Mutational analysis of a minibinder against ribonuclease VapC

The target was ribonuclease VapC from Alphaproteobacteria.

Target sequence: MAGALLDTHALYWAVSGESRLSSQAVTVFGQSQTDGRLFISPISAWEMSLAAQKRVNALNFGNLSLEEWFSRARKQILFRPLPITQRIAIEAATVAKDTGHRDPADCYMIATARVRKIPVITRDAVILKIAASGYVSAIAC

Starting binder sequence: MSIKFLIRILKRAVEERKFTEEARYAIVLLQLQRKKALAKDKGAQRRYRDKVMSMDDPEELYEFAKKFLKEVEEEYEKSQ

Computed backbone of the complex, before any changes:
């Protein structure tokens, strides 16, 4: 029943190695990966695709297309995508209403975590603030 | 997770002779990245994790980690 959902930045940092992760995040990451319960959302592919389209501050994928980047990342870390179901989409709208936070990507991330009853591994201060009230489980990374 | 970052975690644990869950998972994650066959076999992954996590003798763990770190650092430097 354990597991964890990587938000988009946590996924990128886990693969790229550009940031240090907290001790708690390393532990949860390792537990989730070895249990086969380390998850990502398709929303992360959408977010990274939008970032890659920008001429300035594009993410560094080396010489890889985004599809190639994801293919290699999946082999390196062994994460599994959780599909966005109709239930998760409806829940994301409820998250926006409940929290007042309007970022669609964050709402979908929180909704996925709530429906699947797993924590989000994140460094996003807004998500962590929402989690502090008990609305969603989160692991600061 | 970055091999360089994981090596740093493990190196500090060996230097301080202090092995938290973080340090033990650094060993596990490094092994998953260096042994591709292990990365594809969930049963083998769990057995390796359990081996590392169940090492209760501090001297046994220290000697294991020290030898493991040496092997990983050598492999990493050759790959650069």

All structures and binding outcomes described here were computed predictions, and none was tested by experiment.

With L29V/L32A/Q33N, the binder was predicted to grip the target far worse than the starting sequence, which remained the working design. In the binder's second helix, L29 had rested against target F29 and G30, L32 had met target Q33, and the binder's own Q33 had grazed target Q76. The mutant could not be placed reliably on the target. All three side chains became shorter, which may have left this helix face too sparsely filled.

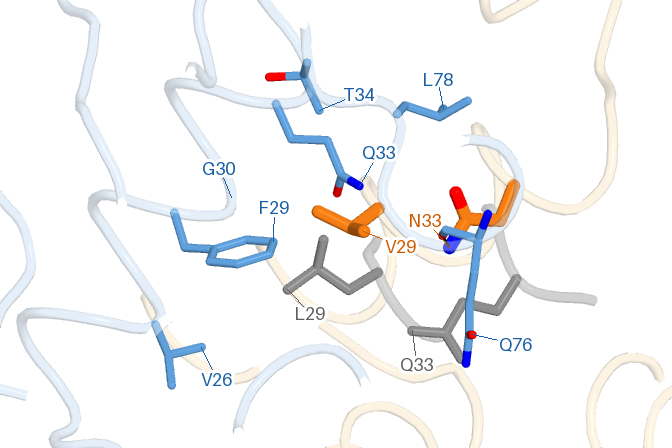
L29V/Q33N near target F29, G30, Q33 and Q76, with old side chains in gray, new ones in orange and target residues in blue. In every panel, a dashed line is a polar contact in that particular model; the text counts only contacts that most of the models share.

When F5W/E22L was applied, predicted binding fell sharply. Binder F5, in the first helix, had lain against target R20, L21 and V26, while binder E22, in the second, had touched target S23 and V26. No dependable complex emerged. A bulkier ring and a branched leucine may have been hard to fit around the same target valine, but their effects could not be separated.

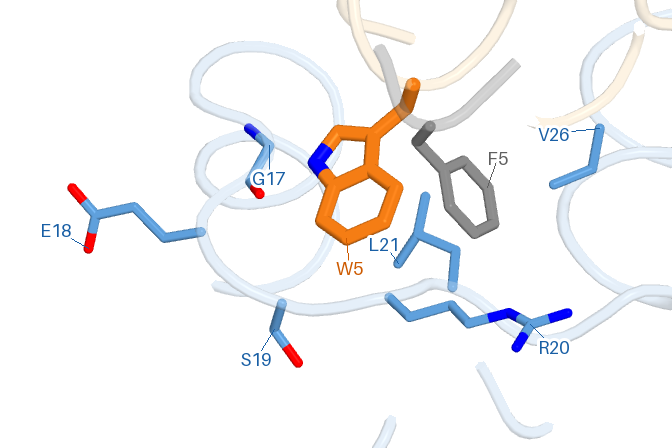
F5W beside target G17, R20, L21 and V26.

As a result of F5W/L32N/Q33E, predicted affinity decreased. The tryptophan kept contact with target R20 and hydrogen-bonded to the backbone of target G17, but left target L21 and V26. Binder N32 replaced leucine's packing against target Q33 with a hydrogen bond, and binder E33 still only skimmed target Q76. In the fourth helix, binder R46 gained a salt bridge to target D35, while binder R49 lost its hydrogen bond to target T34. The new polar contacts apparently did not repay what was lost.

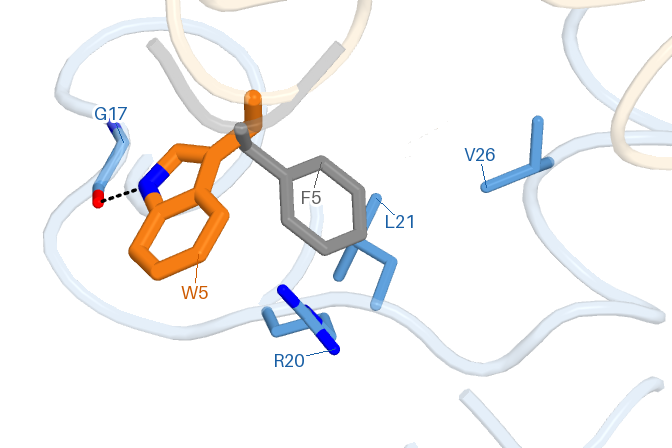
F5W with target G17, R20, L21 and V26 around it.

The predicted consequence of S2Y/Y25V was greatly weakened binding. Binder S2, in the N-terminal loop, had sat against target G17, and binder Y25, in the second helix, had covered target T27, G30 and G30's neighbour Q31. The mutant's position was too uncertain for new contacts to be read. Tyrosine may have crowded the loop, or valine may have been too short to span the target helix.

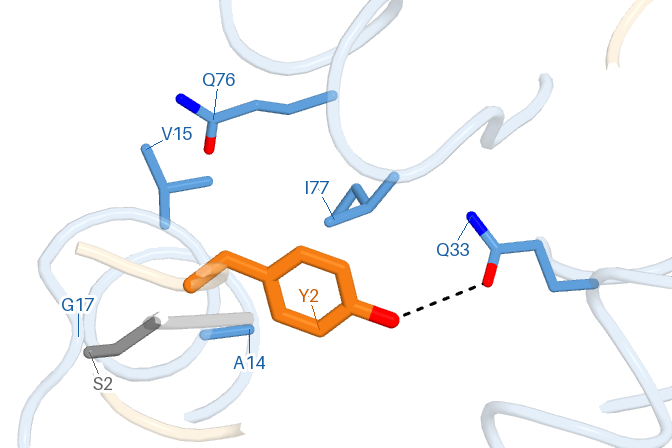
S2Y near target A14, V15 and G17.

With F5Y/I9L/Q33M in place, the modelled binder plausibly bound far worse. The mutations added a hydroxyl to the ring facing target R20, L21 and V26 and altered two marginal residues, binder I9 near target V26 and binder Q33 near target Q76. No trustworthy arrangement was found, and the original contacts did not explain so large a loss.

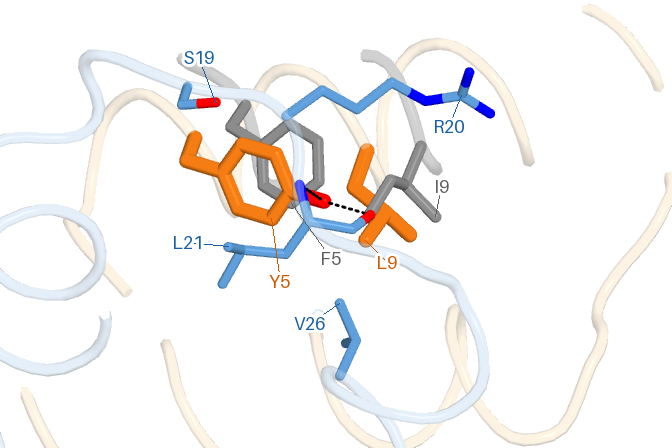
F5Y/I9L beside target S19, R20, L21 and V26.

Relative to the working design, L29N/Q45F was predicted to be strongly detrimental to binding. Binder L29 had covered target F29 and G30, whereas binder Q45, in the fourth helix, had only brushed target Q33, T34 and L78. The mutant had no well-defined binding mode. An asparagine amide would be costly to bury against phenylalanine and glycine, although the new ring at binder position 45 could also have interfered.

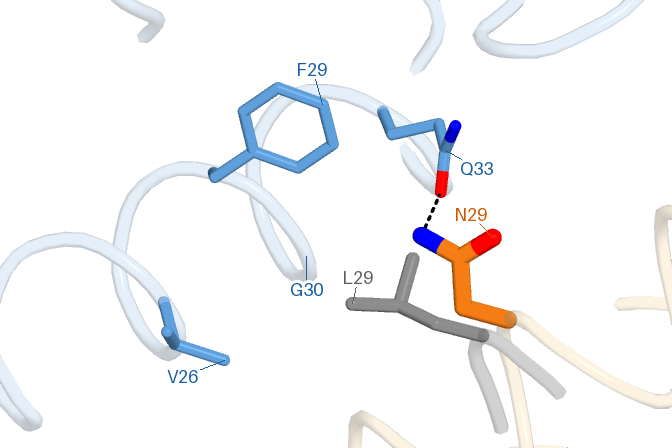
L29N facing target V26, F29, G30 and Q33.

With F5Y/Y25Q, the binder was expected to hold the target much less well. Both aromatic contacts changed, that of binder F5 with target R20, L21 and V26 and that of binder Y25 with target T27, G30 and Q31, and the complex could not be modelled with confidence. Because glycine leaves a shallow hollow on a helix, polar glutamine may have been a poor cover for target G30.

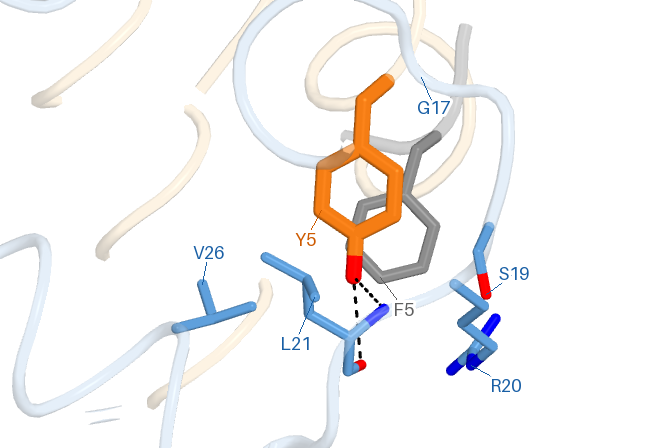
F5Y near target G17, R20, L21 and V26.

When E22Q/R46K was introduced, computed binding dropped steeply. Binder E22 had lain against target S23 and V26, and binder R46 had hydrogen-bonded to the backbone of target D35. The mutant's contacts could not be established. Though conservative in appearance, the pair removed a negative charge and exchanged arginine's broad hydrogen-bonding group for a single amine, and either change could have mattered.

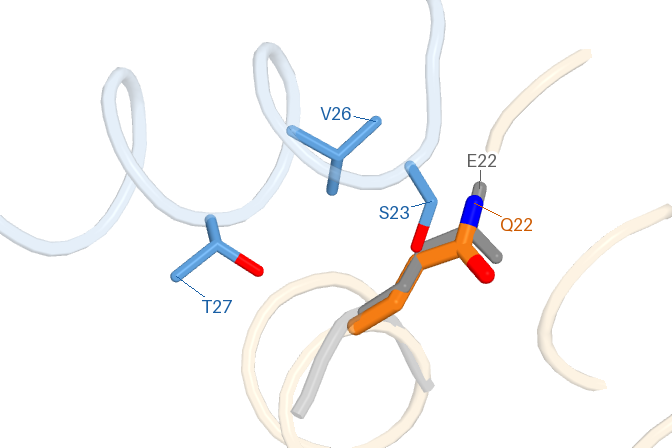
E22Q beside target S23, V26 and T27.

As a result of F5D/Q31M, modelled affinity declined. Aspartate gave up the phenylalanine's packing and only lightly touched target G17, S19 and R20, while binder position 31 made no lasting contact before or after. Binder R8 settled against target R20, binder A39 reached target L78, and binder K42 was no longer close to the like-charged target R80. These changes seemingly did not compensate for uncovering hydrophobic target L21 and V26.

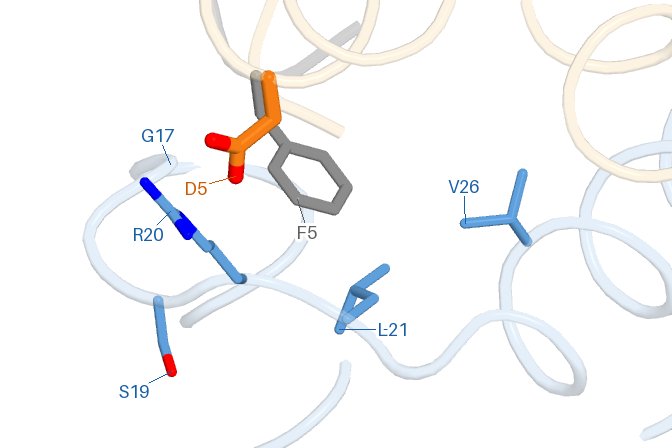
F5D with target G17, S19, R20, L21 and V26.

The consequence of F5D/Y25F was weaker predicted binding. Binder D5 again made only glancing contacts, and binder R8 again leaned on target R20. Binder F25 kept the tyrosine's contacts with target T27, G30 and Q31, so these did not require the hydroxyl. The shared F5D was therefore the likelier cause of both losses, although it was not tested alone.

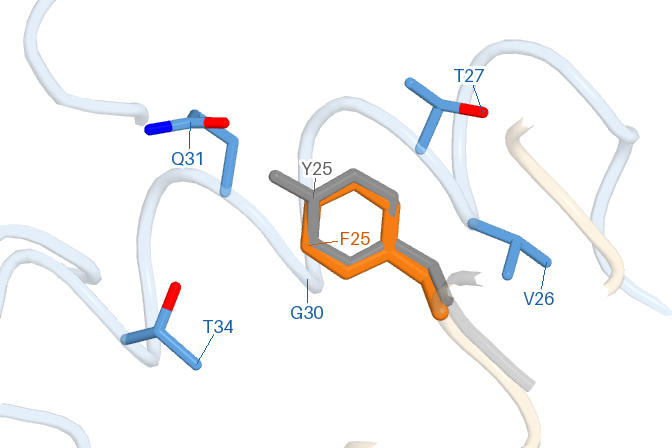
Y25F over target T27, G30 and Q31.

With Y25H/L32T in place, the binder was predicted to bind far more weakly. A smaller, more polar ring replaced the tyrosine over target T27, G30 and Q31, and threonine replaced the leucine beside target Q33. No reliable complex was obtained, so reduced nonpolar coverage along the second helix was only a tentative explanation. The starting sequence was still the working design.

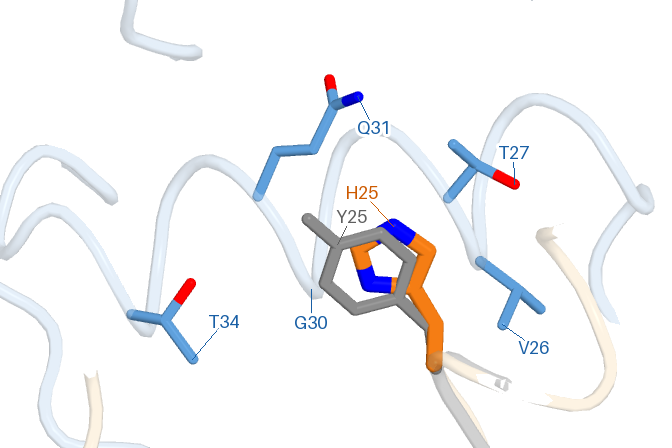
Y25H, superimposed on the earlier design's pose, near target T27, G30 and Q31.

Relative to the working design, F5Y/Y25M/K42V was predicted to be highly beneficial for binding, and all three mutations were carried forward. Binder Y5 stayed against target R20 and hydrogen-bonded to the backbone of target L21, which a phenylalanine side chain cannot do. Flexible, nonpolar binder M25 covered target G30 and Q31, giving up T27. In the fourth helix, binder V42 rested against target D35 and removed the positive charge that lysine had held near target R80.

Elsewhere, binder A39 met target L78, binder Q45 met target T34, and binder R46 formed a salt bridge with target D35, although binder M1 lost its backbone hydrogen bond to target A14. Relief of charge repulsion may have let the fourth helix sit more closely. No single mutation could be credited, however, and F5Y had already appeared in two much poorer mutants.

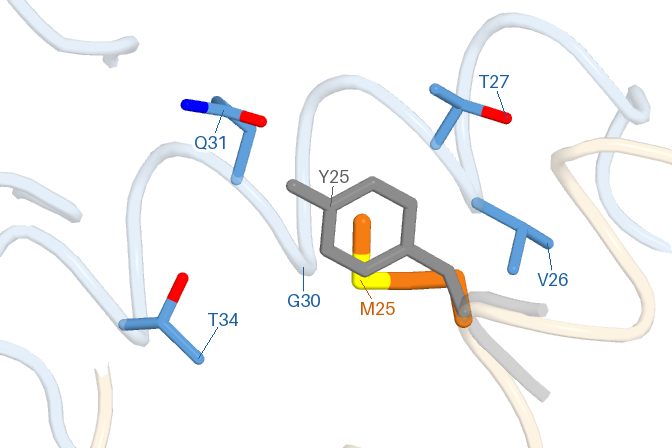
Y25M beside target T27, G30 and Q31.

With M1P/V28N, the binder was predicted to grip far worse than the new working design. Binder M1 had nestled among target L21, V26 and F29 and shared a backbone hydrogen bond with target Q76, whereas binder V28 had scarcely reached target T34. The mutant could not be positioned with any certainty. Proline lacks methionine's reach and constrains the backbone, which made M1P the more likely cause.

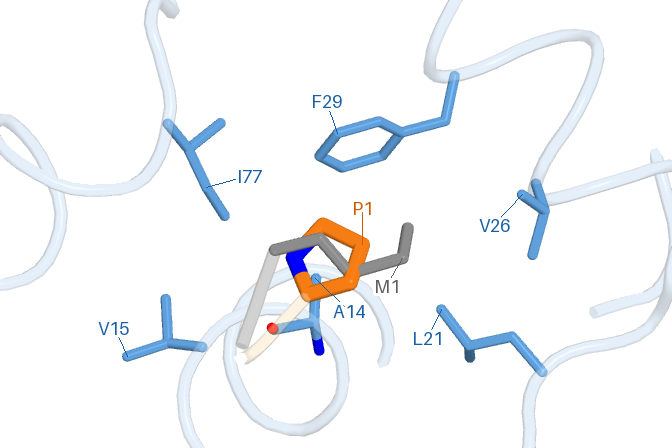
M1P, superimposed on the earlier design's pose, near target A14, L21, V26 and F29.

When E21K/M25Y/V42K was applied, predicted binding went down markedly. Binder K21, in the second helix, touched target T27 as glutamate had, and the restored Y25 again covered target T27, G30 and Q31, but binder K42 lost valine's contact with target D35. Binder A39 and Q45 parted from target L78 and T34, respectively, and the backbone hydrogen bond to target A14 passed from binder S2 back to M1. Since Y5 was retained, the result suggested that M25, V42 or both had contributed to the earlier gain, though the charge reversal at position 21 confounded the comparison.

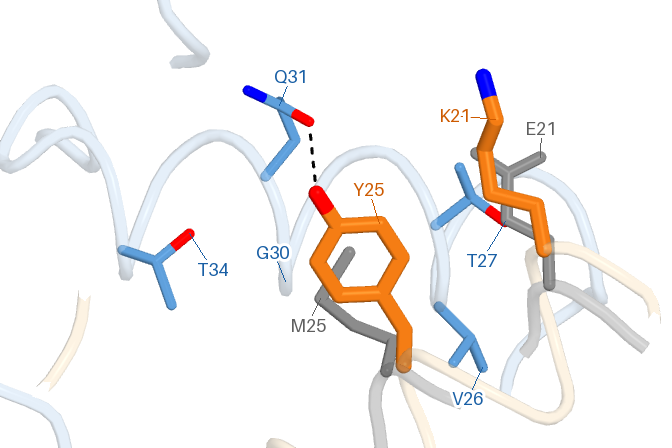
E21K/M25Y near target T27, G30 and Q31.

As a result of I3L/M25K/Q33L, computed affinity decreased greatly. Binder I3 had made no persistent contact, binder M25 had covered target G30 and Q31, and binder Q33 had by now come to rest against target Q76. No credible placement was found. Lysine resembles methionine in length, but its charge may have been unwelcome over the glycine, and the loss of the amide beside target Q76 could also have contributed.

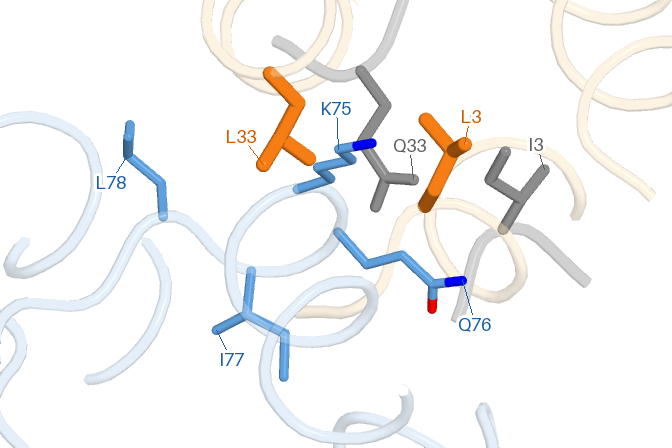
I3L/Q33L with target K75, Q76, I77 and L78.

The predicted consequence of Q45R/V72A was strengthened binding, and this mutant became the working design. Binder R45 kept glutamine's contact with target T34 and added a hydrogen bond to the backbone of target Q33, although binder R49 lost one to the backbone of target Q31. Arginine probably suited this site because the end of a helix offers exposed carbonyls to a long, positively charged donor. Binder position 72, in the fifth helix, had no stable target contact in either form, but an indirect effect could not be excluded.

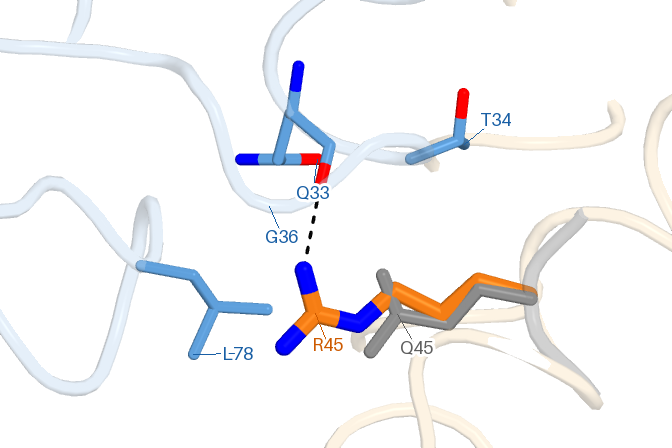
Q45R beside target Q33, T34, G36 and L78.

With L32V/K78A in place, the modelled binder plausibly bound better, and both mutations were kept. Binder V32 only grazed target Q33 and L78, where leucine had pressed against target Q33, and binder position 78, in the fifth helix, remained without a lasting contact. Binder M1 gained contact with target A14, and binder R49 exchanged packing against target Q31 for a hydrogen bond to its backbone. The smaller side chain may have allowed a subtle reseating, but the contacts did not clearly explain the gain.

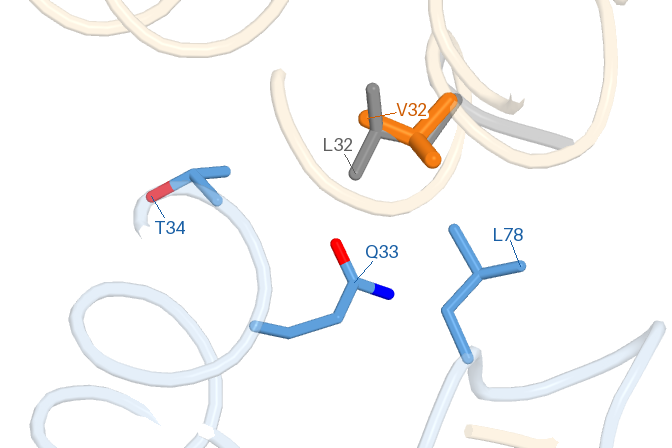
L32V near target Q33, T34 and L78.

The best design overall thus carried F5Y/Y25M/L32V/K42V/Q45R/V72A/K78A. Its interface was modelled with confidence, and it was predicted to bind far better than the starting sequence.

Final binder sequence: MSIKYLIRILKRAVEERKFTEEARMAIVLLQVQRKKALAKDVGARRRYRDKVMSMDDPEELYEFAKKFLKEAEEEYEASQ

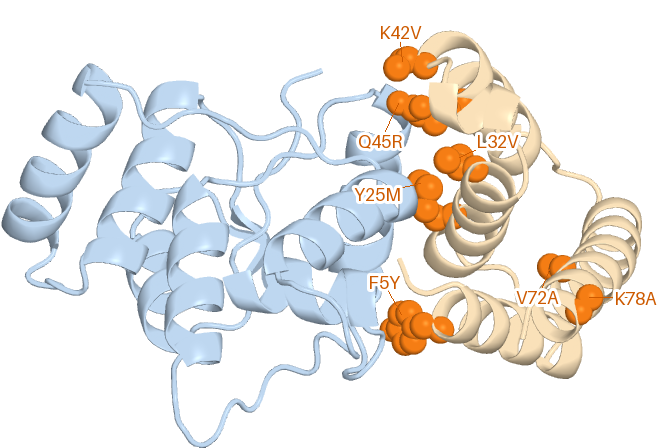
The whole final complex, with the target in pale blue, the binder in pale orange and the side chains that differ from the start as orange spheres.

Taken together, the predictions favored a binder that covered the target's nonpolar patch at L21, V26, F29 and G30 with methionines at positions 1 and 25 and leucine at 29. Around these, binder S2 made a backbone hydrogen bond to target A14, Y5 combined a ring against target R20 with a hydrogen bond to the backbone of target L21, and E21 and E22 lined target S23, V26, T27 and Q31. Toward the end of that target helix, the preferred arrangement was an uncharged valine at binder position 42 and arginines at 45, 46 and 49, which between them engaged the target backbone, T34 and the acidic D35. Valine was also accepted at binder position 32.

The predictions disfavored mutants with aspartate or tryptophan at binder position 5, proline at 1, a bulky ring at 2, short, strongly polar or charged residues at 25, shorter or polar ones at 29, alanine or polar ones at 32, and lysine at 42 near target R80. Because every mutant combined several mutations, each of these preferences remained an inference from combinations.